Researcher: A cysteine flanked by arginines marks this site on arsenate reductase from Pseudomonadota. The binder is a helical minibinder of 75 residues.

Target sequence: MPEIKIFHNPRCSKSRAALSLLEERGIAAEVVKYLDTPPDLSELKDIFNKLGLASARGMMRVKDDLYKELGLDNPNLDNDALLRAIADHPALLERPIVLANGKAAVGRPLENIEAVL

Starting binder: HSAKFYKKKMKEQMKKIDELIKKVPPKDRRLQQHISNFRFYLNELKRLGKYDPSVSAELIEDGEDYIDYIEKLLQ

Here is the predicted structure of the unmutated complex.
């Protein structure tokens, strides 16, 4: 049975909306509060691959002050460097992210999640 | 005051709210004062955001999301 997982921040309204969607559908998802239990680099690579992203920036909070402070807009940084930055600084992770059926979606907009359920 | 000042003040209030919300009833005067202060600093950042590009839409959204979260906890 495919495991359904949500990378969740309860302080984020879009993350709360995604969790509510799963609950309304009766889906028993593993809830990962990623600021408390950060994904390691291996997990981040899995998310990256399942999202089908060309750039790890697609799973990052690129408008956040931390992203700017760390100089992550540098075009010479490759995906491994960006994923490692998320591993070192979990607050960089865009949220919510749902893993379902061997795929992943960033719930921005929320409808992206429905496409992988 | 500057966007940097208000960002710092808002973060300070958030830390105090986070500490108190676990320990005191919802109508505790100190808790309510820190929430009021947070709202004030957030509103000042919204006003400055009309002119100051360092005040991103994401910063404002995060502040709004936090207040919504706190209000739901206090219900």
């Amino acid at each position: 049975m495919p495991e359904i997982k949500i990378f969740h921040n309860p302080r984020c309204s879009k993350s709360r909306a995604a969790l509510s969607l799963l609950e309304e559908r009766g889906i028993a998802a593993e809830v990962v509060k990623y600021l408390d239990t950060p994904p390691d680099l291996s997990e981040l690579k899995d998310i990256f691959n399942k999202l089908g992203l060309a750039s790890a920036r697609g799973m990052m909070r690129v408008k956040d002050d931390l992203y700017k402070e760390l100089g992550l807009d540098n075009p010479n940084l490759d995906n491994d460097a960006l994923l490692r930055a998320i591993a070192d600084h979990p607050a960089l992770l865009e949220r919510p992210i749902v893993l379902a059926n061997g795929k992943a979606a960033v719930g921005r907009p929320l409808e992206n999640i429905e496409a992988v359920l | 005051h500057s966007a940097k000042f208000y960002k710092k003040k808002m973060k300070e209030q958030m830390k105090k709210i986070d500490e108190l919300i676990k320990k005191v009833p919802p109508k505790d005067r100190r808790l309510q004062q820190h929430i009021s202060n947070f709202r004030f600093y957030l509103n000042e950042l919204k006003r400055l955001g009309k002119y100051d590009p360092s005040v991103s839409a994401e910063l404002i959204e995060d502040g709004e999301d936090y207040i919504d979260y706190i209000e739901k906890l206090l219900q």

How does it sit?

Modeller: Every structure and binding effect here is inferred by computation, and none is observed. The binder's third helix lies across the target's Pro10, Arg11, Cys12, Ser13 and Arg16, and reaches Arg61 and Arg95. Its first helix adds salt bridges, from Lys7 to target Asp65 and from Asp18 to target Arg11.

Researcher: What do E58N and D68Q do, both in the third helix?

Modeller: Together they are predicted to improve binding, and this mutant becomes the current lead. Binder Glu58 paired with target Arg61 but sat near the like-charged Asp64; Asn58 hydrogen-bonds to that aspartate instead. Binder Gln68 replaces a salt bridge to target Arg16 with a hydrogen bond, and binder Lys72 no longer crowds that arginine. Relief of repulsion may outweigh the lost salt bridges, though neither mutation can be credited alone.

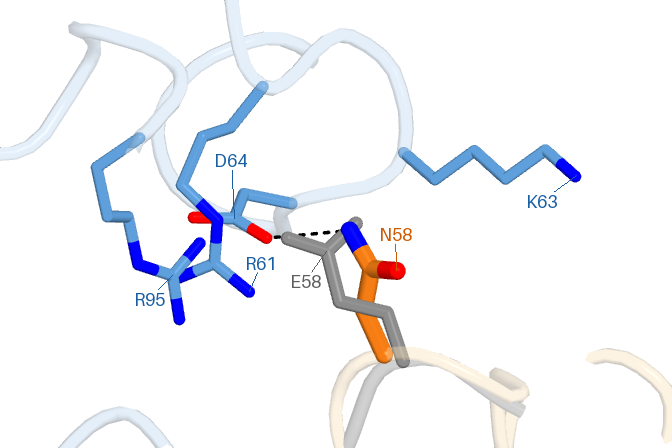
E58N beside target Arg61, Lys63, Asp64 and Arg95, with the old side chain gray, the new one orange and target residues blue. These views use one predicted model apiece and draw its polar contacts as dashes; the text counts only contacts that most of the models share.

Researcher: And Y66Q, in the same helix?

Modeller: It is predicted to be neutral, so the current lead keeps Tyr66. The ring rested against target Arg11, whereas glutamine hydrogen-bonds to it, and binder Ser56 gains a hydrogen bond to the backbone of target Lys63. The exchange appears about even.

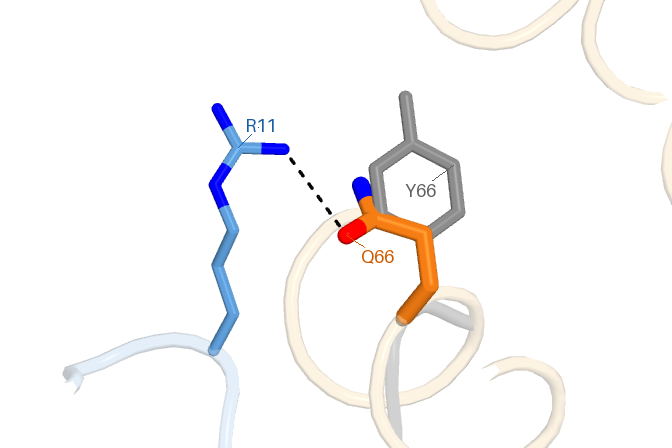
Y66Q beside target Arg11.

Researcher: What about Q68H?

Modeller: This mutation is predicted to impair binding and is dropped. Binder Gln68 hydrogen-bonded to target Arg16, while histidine makes no lasting contact. Its rigid ring may be unable to place an acceptor where the flexible amide could.

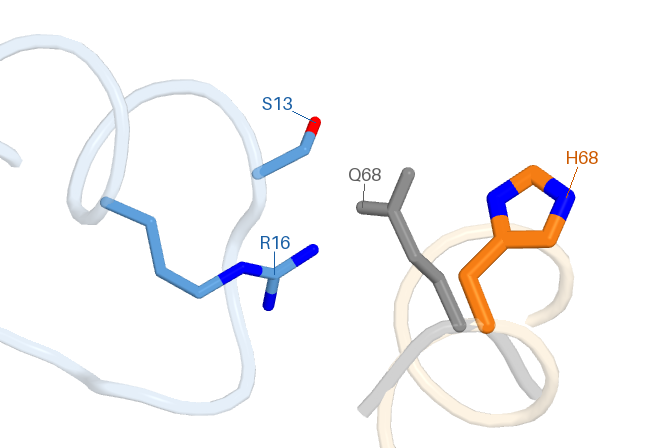
Q68H with target Ser13 and Arg16.

Researcher: Suppose we combine M14K, in the first helix, with N58Y and L73V.

Modeller: The combination is predicted to be strongly deleterious. The mutant has no reliable placement, so only the old contacts can guide us. Binder Met14 grazed target Arg11, Asn58 bonded to target Asp64, and Leu73 had no stable partner. Lysine near Arg11 could be repelled, and tyrosine may be too bulky at 58, but the cause is unresolved.

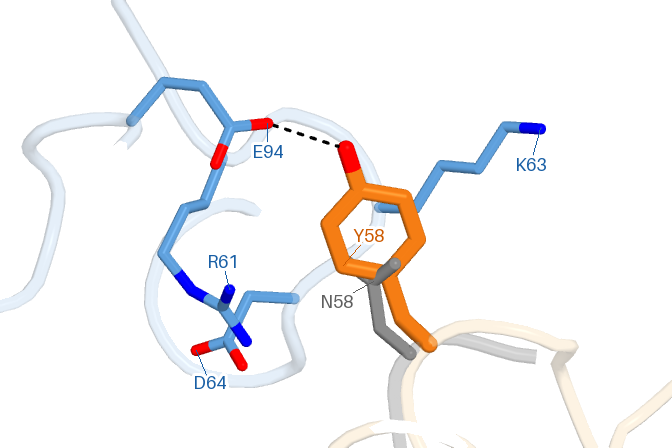
N58Y with target Arg61, Lys63, Asp64 and Glu94.

Researcher: How do D65Q and Q68F fare?

Modeller: They are predicted to impair binding severely, leaving the complex uncertain. Binder Asp65 nestled against target Cys12 and Ser13, hydrogen-bonding to the serine's side chain and backbone. Glutamine is longer and uncharged, while phenylalanine at 68 cannot keep the hydrogen bond to target Arg16. Either could contribute.

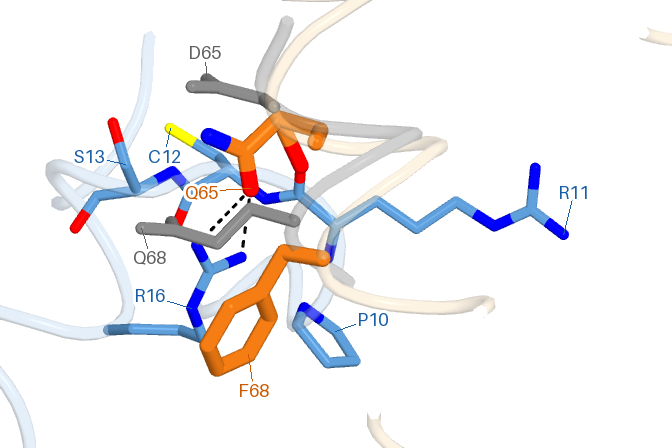
D65Q and Q68F with target Pro10, Arg11, Cys12, Ser13 and Arg16.

Researcher: What happens with M14Q, D18S and K72E?

Modeller: This mutant is predicted to be highly deleterious, with no dependable binding arrangement. Binder Met14 and Lys72 only brushed target Arg11 and Arg16, respectively, whereas Asp18 formed a salt bridge with Arg11. Losing that bridge is a plausible cause, though it is not isolated.

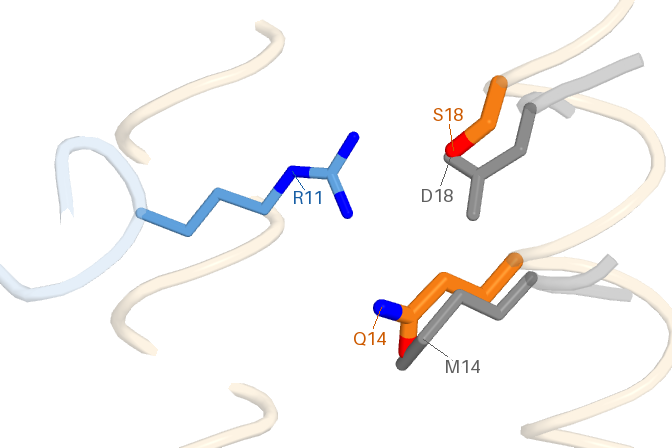
D18S and M14Q beside target Arg11.

Researcher: And N58K with E61Y?

Modeller: The pair is predicted to impair binding greatly, and its position on the target is unclear. In the current lead, binder Glu61 forms salt bridges with target Lys14 and Arg108, and Asn58 bonds to target Asp64. Removing an acid while adding a lysine probably suits this largely positive surface poorly.

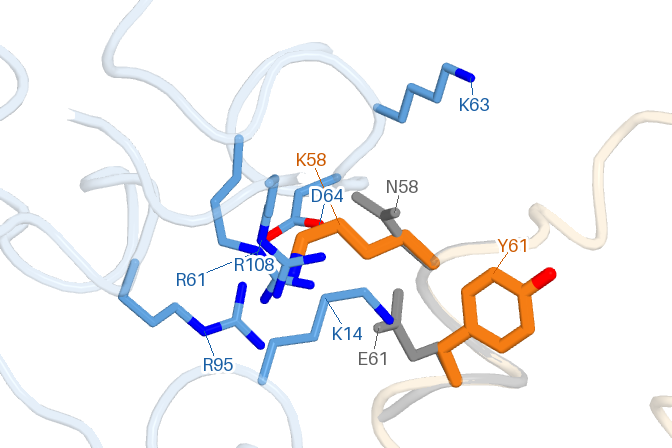
E61Y and N58K laid onto the earlier design's pose, with target Lys14, Arg61, Lys63, Asp64, Arg95 and Arg108.

Researcher: Take N58G, D62N and Y66R together.

Modeller: They are predicted to be very deleterious, and no convincing complex emerges. Binder Asp62 paired with target Arg61 and Arg95, despite lying near Asp64, and asparagine lacks the charge for that. Arginine at 66 would put a positive charge where tyrosine met target Arg11. Glycine gives up the Asn58 hydrogen bond and may loosen the helix.

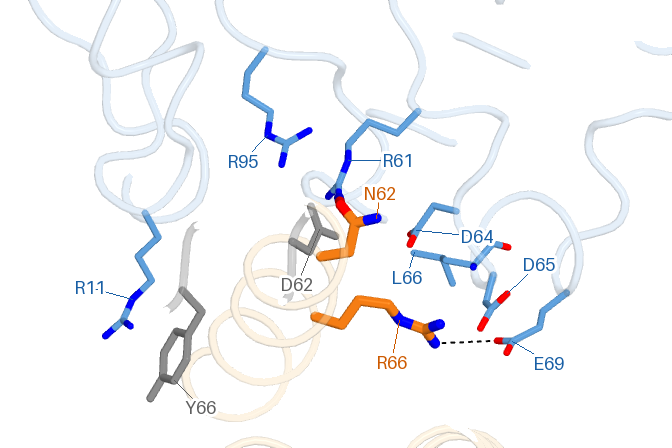
D62N and Y66R with target residues including Arg11, Arg61, Asp64 and Arg95.

Researcher: What of M14E, Y69W and K72M?

Modeller: This set is predicted to be beneficial and is carried forward as the current lead. Binder Glu14 turns a glancing contact with target Arg11 into a salt bridge. Trp69 lies against Arg11, where tyrosine touched both it and Pro10. Met72 settles against target Arg16 without lysine's like charge. Elsewhere, binder Ser56 touches target Lys63 and bonds to its backbone, and Asn58 meets target Arg61. Better charge matching may explain the gain, but the credit belongs to the set.

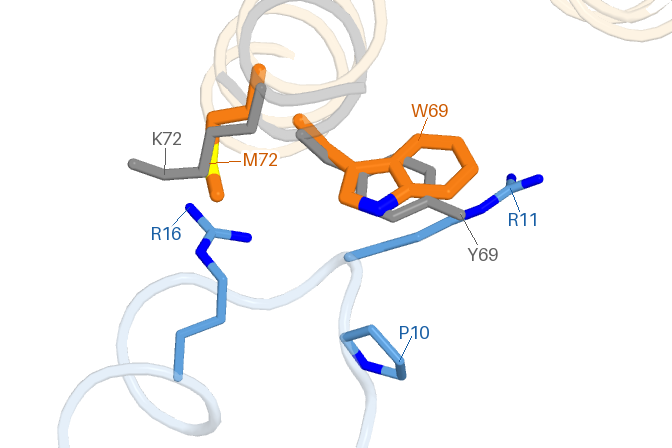
Y69W and K72M with target Pro10, Arg11 and Arg16.

Researcher: What does Y66Q do in this background?

Modeller: Here it is predicted to improve binding, and it joins the current lead. As before, the tyrosine's contact with target Arg11 becomes a hydrogen bond, so that exchange alone doesn't explain the different outcome. Perhaps binder Glu14 and Trp69 now hold the arginine where glutamine serves it better.

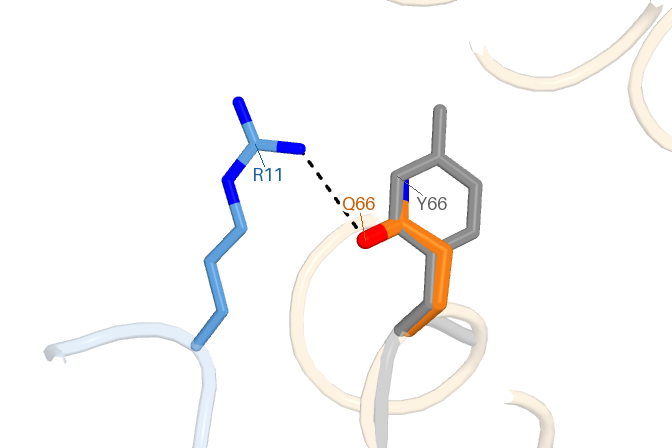
Y66Q beside target Arg11.

Researcher: How about D65N?

Modeller: It is predicted to be strongly deleterious. Yet binder Asn65 still touches target Cys12 and keeps the hydrogen bonds to Ser13, losing only some packing against the serine. The contacts hardly explain so large an effect. Because the shape is nearly unchanged, I infer that the negative charge matters among the surrounding arginines, which also fits the mutant containing D65Q.

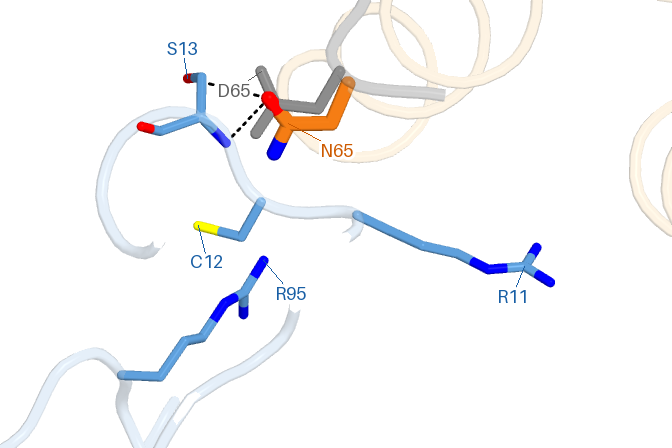
D65N with target Arg11, Cys12, Ser13 and Arg95.

Researcher: Consider D62R, Q68R and W69L.

Modeller: These are predicted to impair binding badly, and the binder cannot be placed with confidence. Binder Asp62 faced target Arg61 and Arg95, and Gln68 faced Arg16, so both new arginines would probably meet repulsion. Leucine also offers less surface than Trp69, which in the current lead covers target Pro10 as well as Arg11.

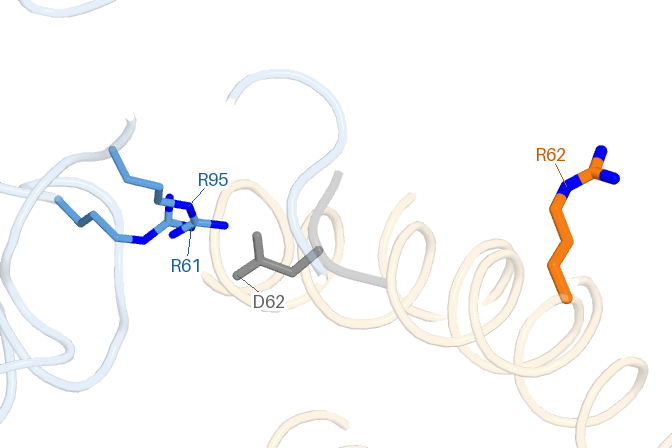
D62R laid onto the earlier design's pose, with target Arg61 and Arg95.

Researcher: And E14N, E61I and D62E?

Modeller: This mutant is predicted to be severely deleterious, with no trustworthy pose. It removes the acids that paired binder Glu14 with target Arg11 and binder Glu61 with target Arg108. Glutamate at 62 keeps the charge, though its extra length might misalign it with target Arg61 and Arg95. The effects cannot be separated.

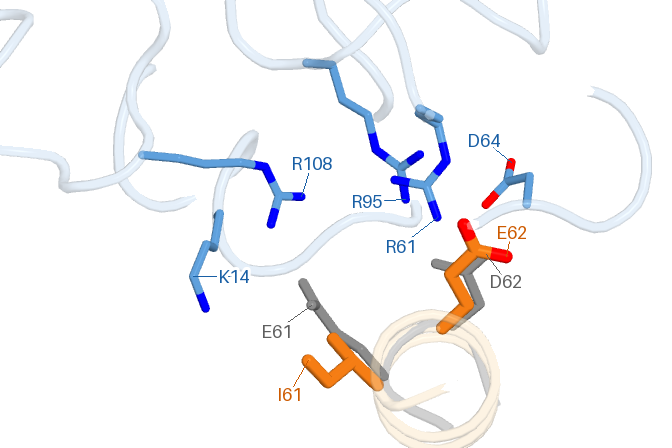
D62E and E61I laid onto the earlier design's pose, with target Lys14, Arg61, Asp64, Arg95 and Arg108.

Researcher: What does E61W do alone?

Modeller: By itself it is predicted to impair binding greatly, leaving the docking uncertain. Binder Glu61 formed a salt bridge with target Arg108, which tryptophan cannot replace. Tyrosine and isoleucine here also came in poorly faring mutants, suggesting a need for the acid, although bulk may contribute.

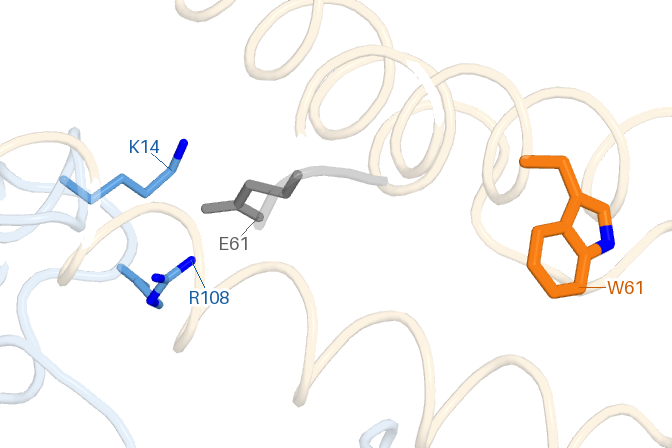
E61W laid onto the earlier design's pose, with target Lys14 and Arg108.

Researcher: What about M72Y?

Modeller: The mutation is predicted to be highly deleterious. Binder Met72 lay along target Arg16, but tyrosine finds no persistent partner. A flexible, uncharged chain may follow the arginine better than a stiff ring does.

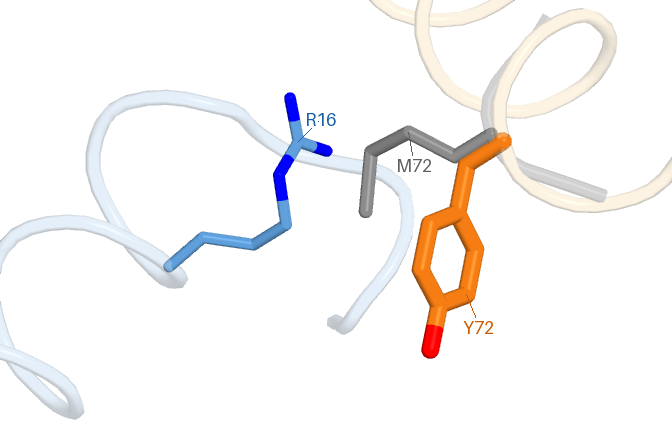
M72Y beside target Arg16.

Researcher: And S56E, in the loop before the third helix?

Modeller: It is predicted to impair binding substantially. Binder Glu56 still touches target Lys63 and gains a salt bridge with target Lys68, but the serine's hydrogen bond to the Lys63 backbone disappears. So does the distant bridge between binder Glu14 and target Arg11, hinting that the longer side chain shifts the whole binder.

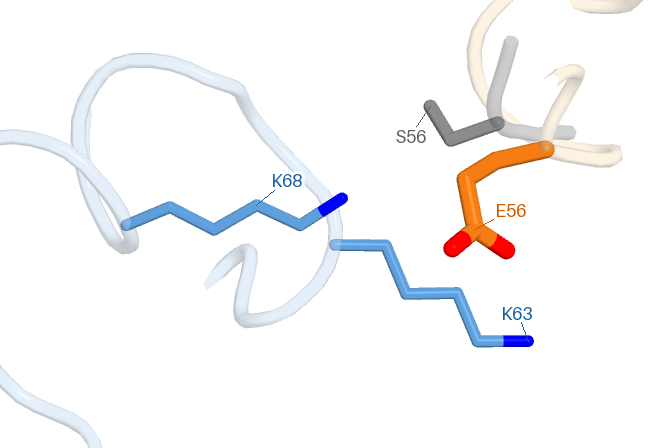
S56E with target Lys63 and Lys68.

Researcher: Which design is best overall?

Modeller: The one carrying M14E, E58N, Y66Q, D68Q, Y69W and K72M. It is predicted to bind far better than the starting binder, with a confidently modelled interface.

Final binder: HSAKFYKKKMKEQEKKIDELIKKVPPKDRRLQQHISNFRFYLNELKRLGKYDPSVSANLIEDGEDQIQWIEMLLQ

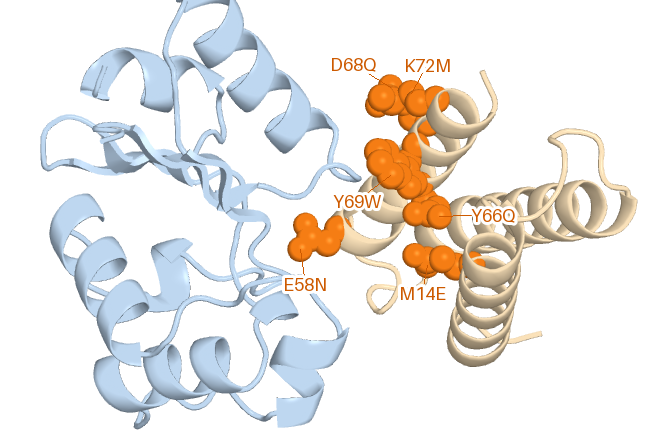
The whole final complex, with the target pale blue, the binder pale orange and side chains that differ from the start as orange spheres.

Researcher: So what does this target want from a binder?

Modeller: The predictions favor acids placed precisely on a positive surface. Single mutations give the clearest support to binder Asp65, at target Cys12 and Ser13, and binder Glu61, at target Arg108. Binder Asp62 facing target Arg61 and Arg95, and binder Glu14 and Asp18 facing target Arg11, fit the pattern, though that evidence comes from combined mutations.

Around those acids, the predictions favor uncharged partners. On the binder, that means a small hydrogen-bonding Ser56 at target Lys63, Asn58 near target Asp64, and Gln68 with flexible Met72 at target Arg16. An aromatic residue at 69 covers target Pro10 and Arg11, and Gln66 helps once Glu14, Trp69 and Met72 are present.

They argue against positive charges facing the arginines, neutralizing the central acids, and rings at 61, 68 or 72. Nor is an extra salt bridge favored when it comes at the cost of existing contacts, as with glutamate at binder position 56.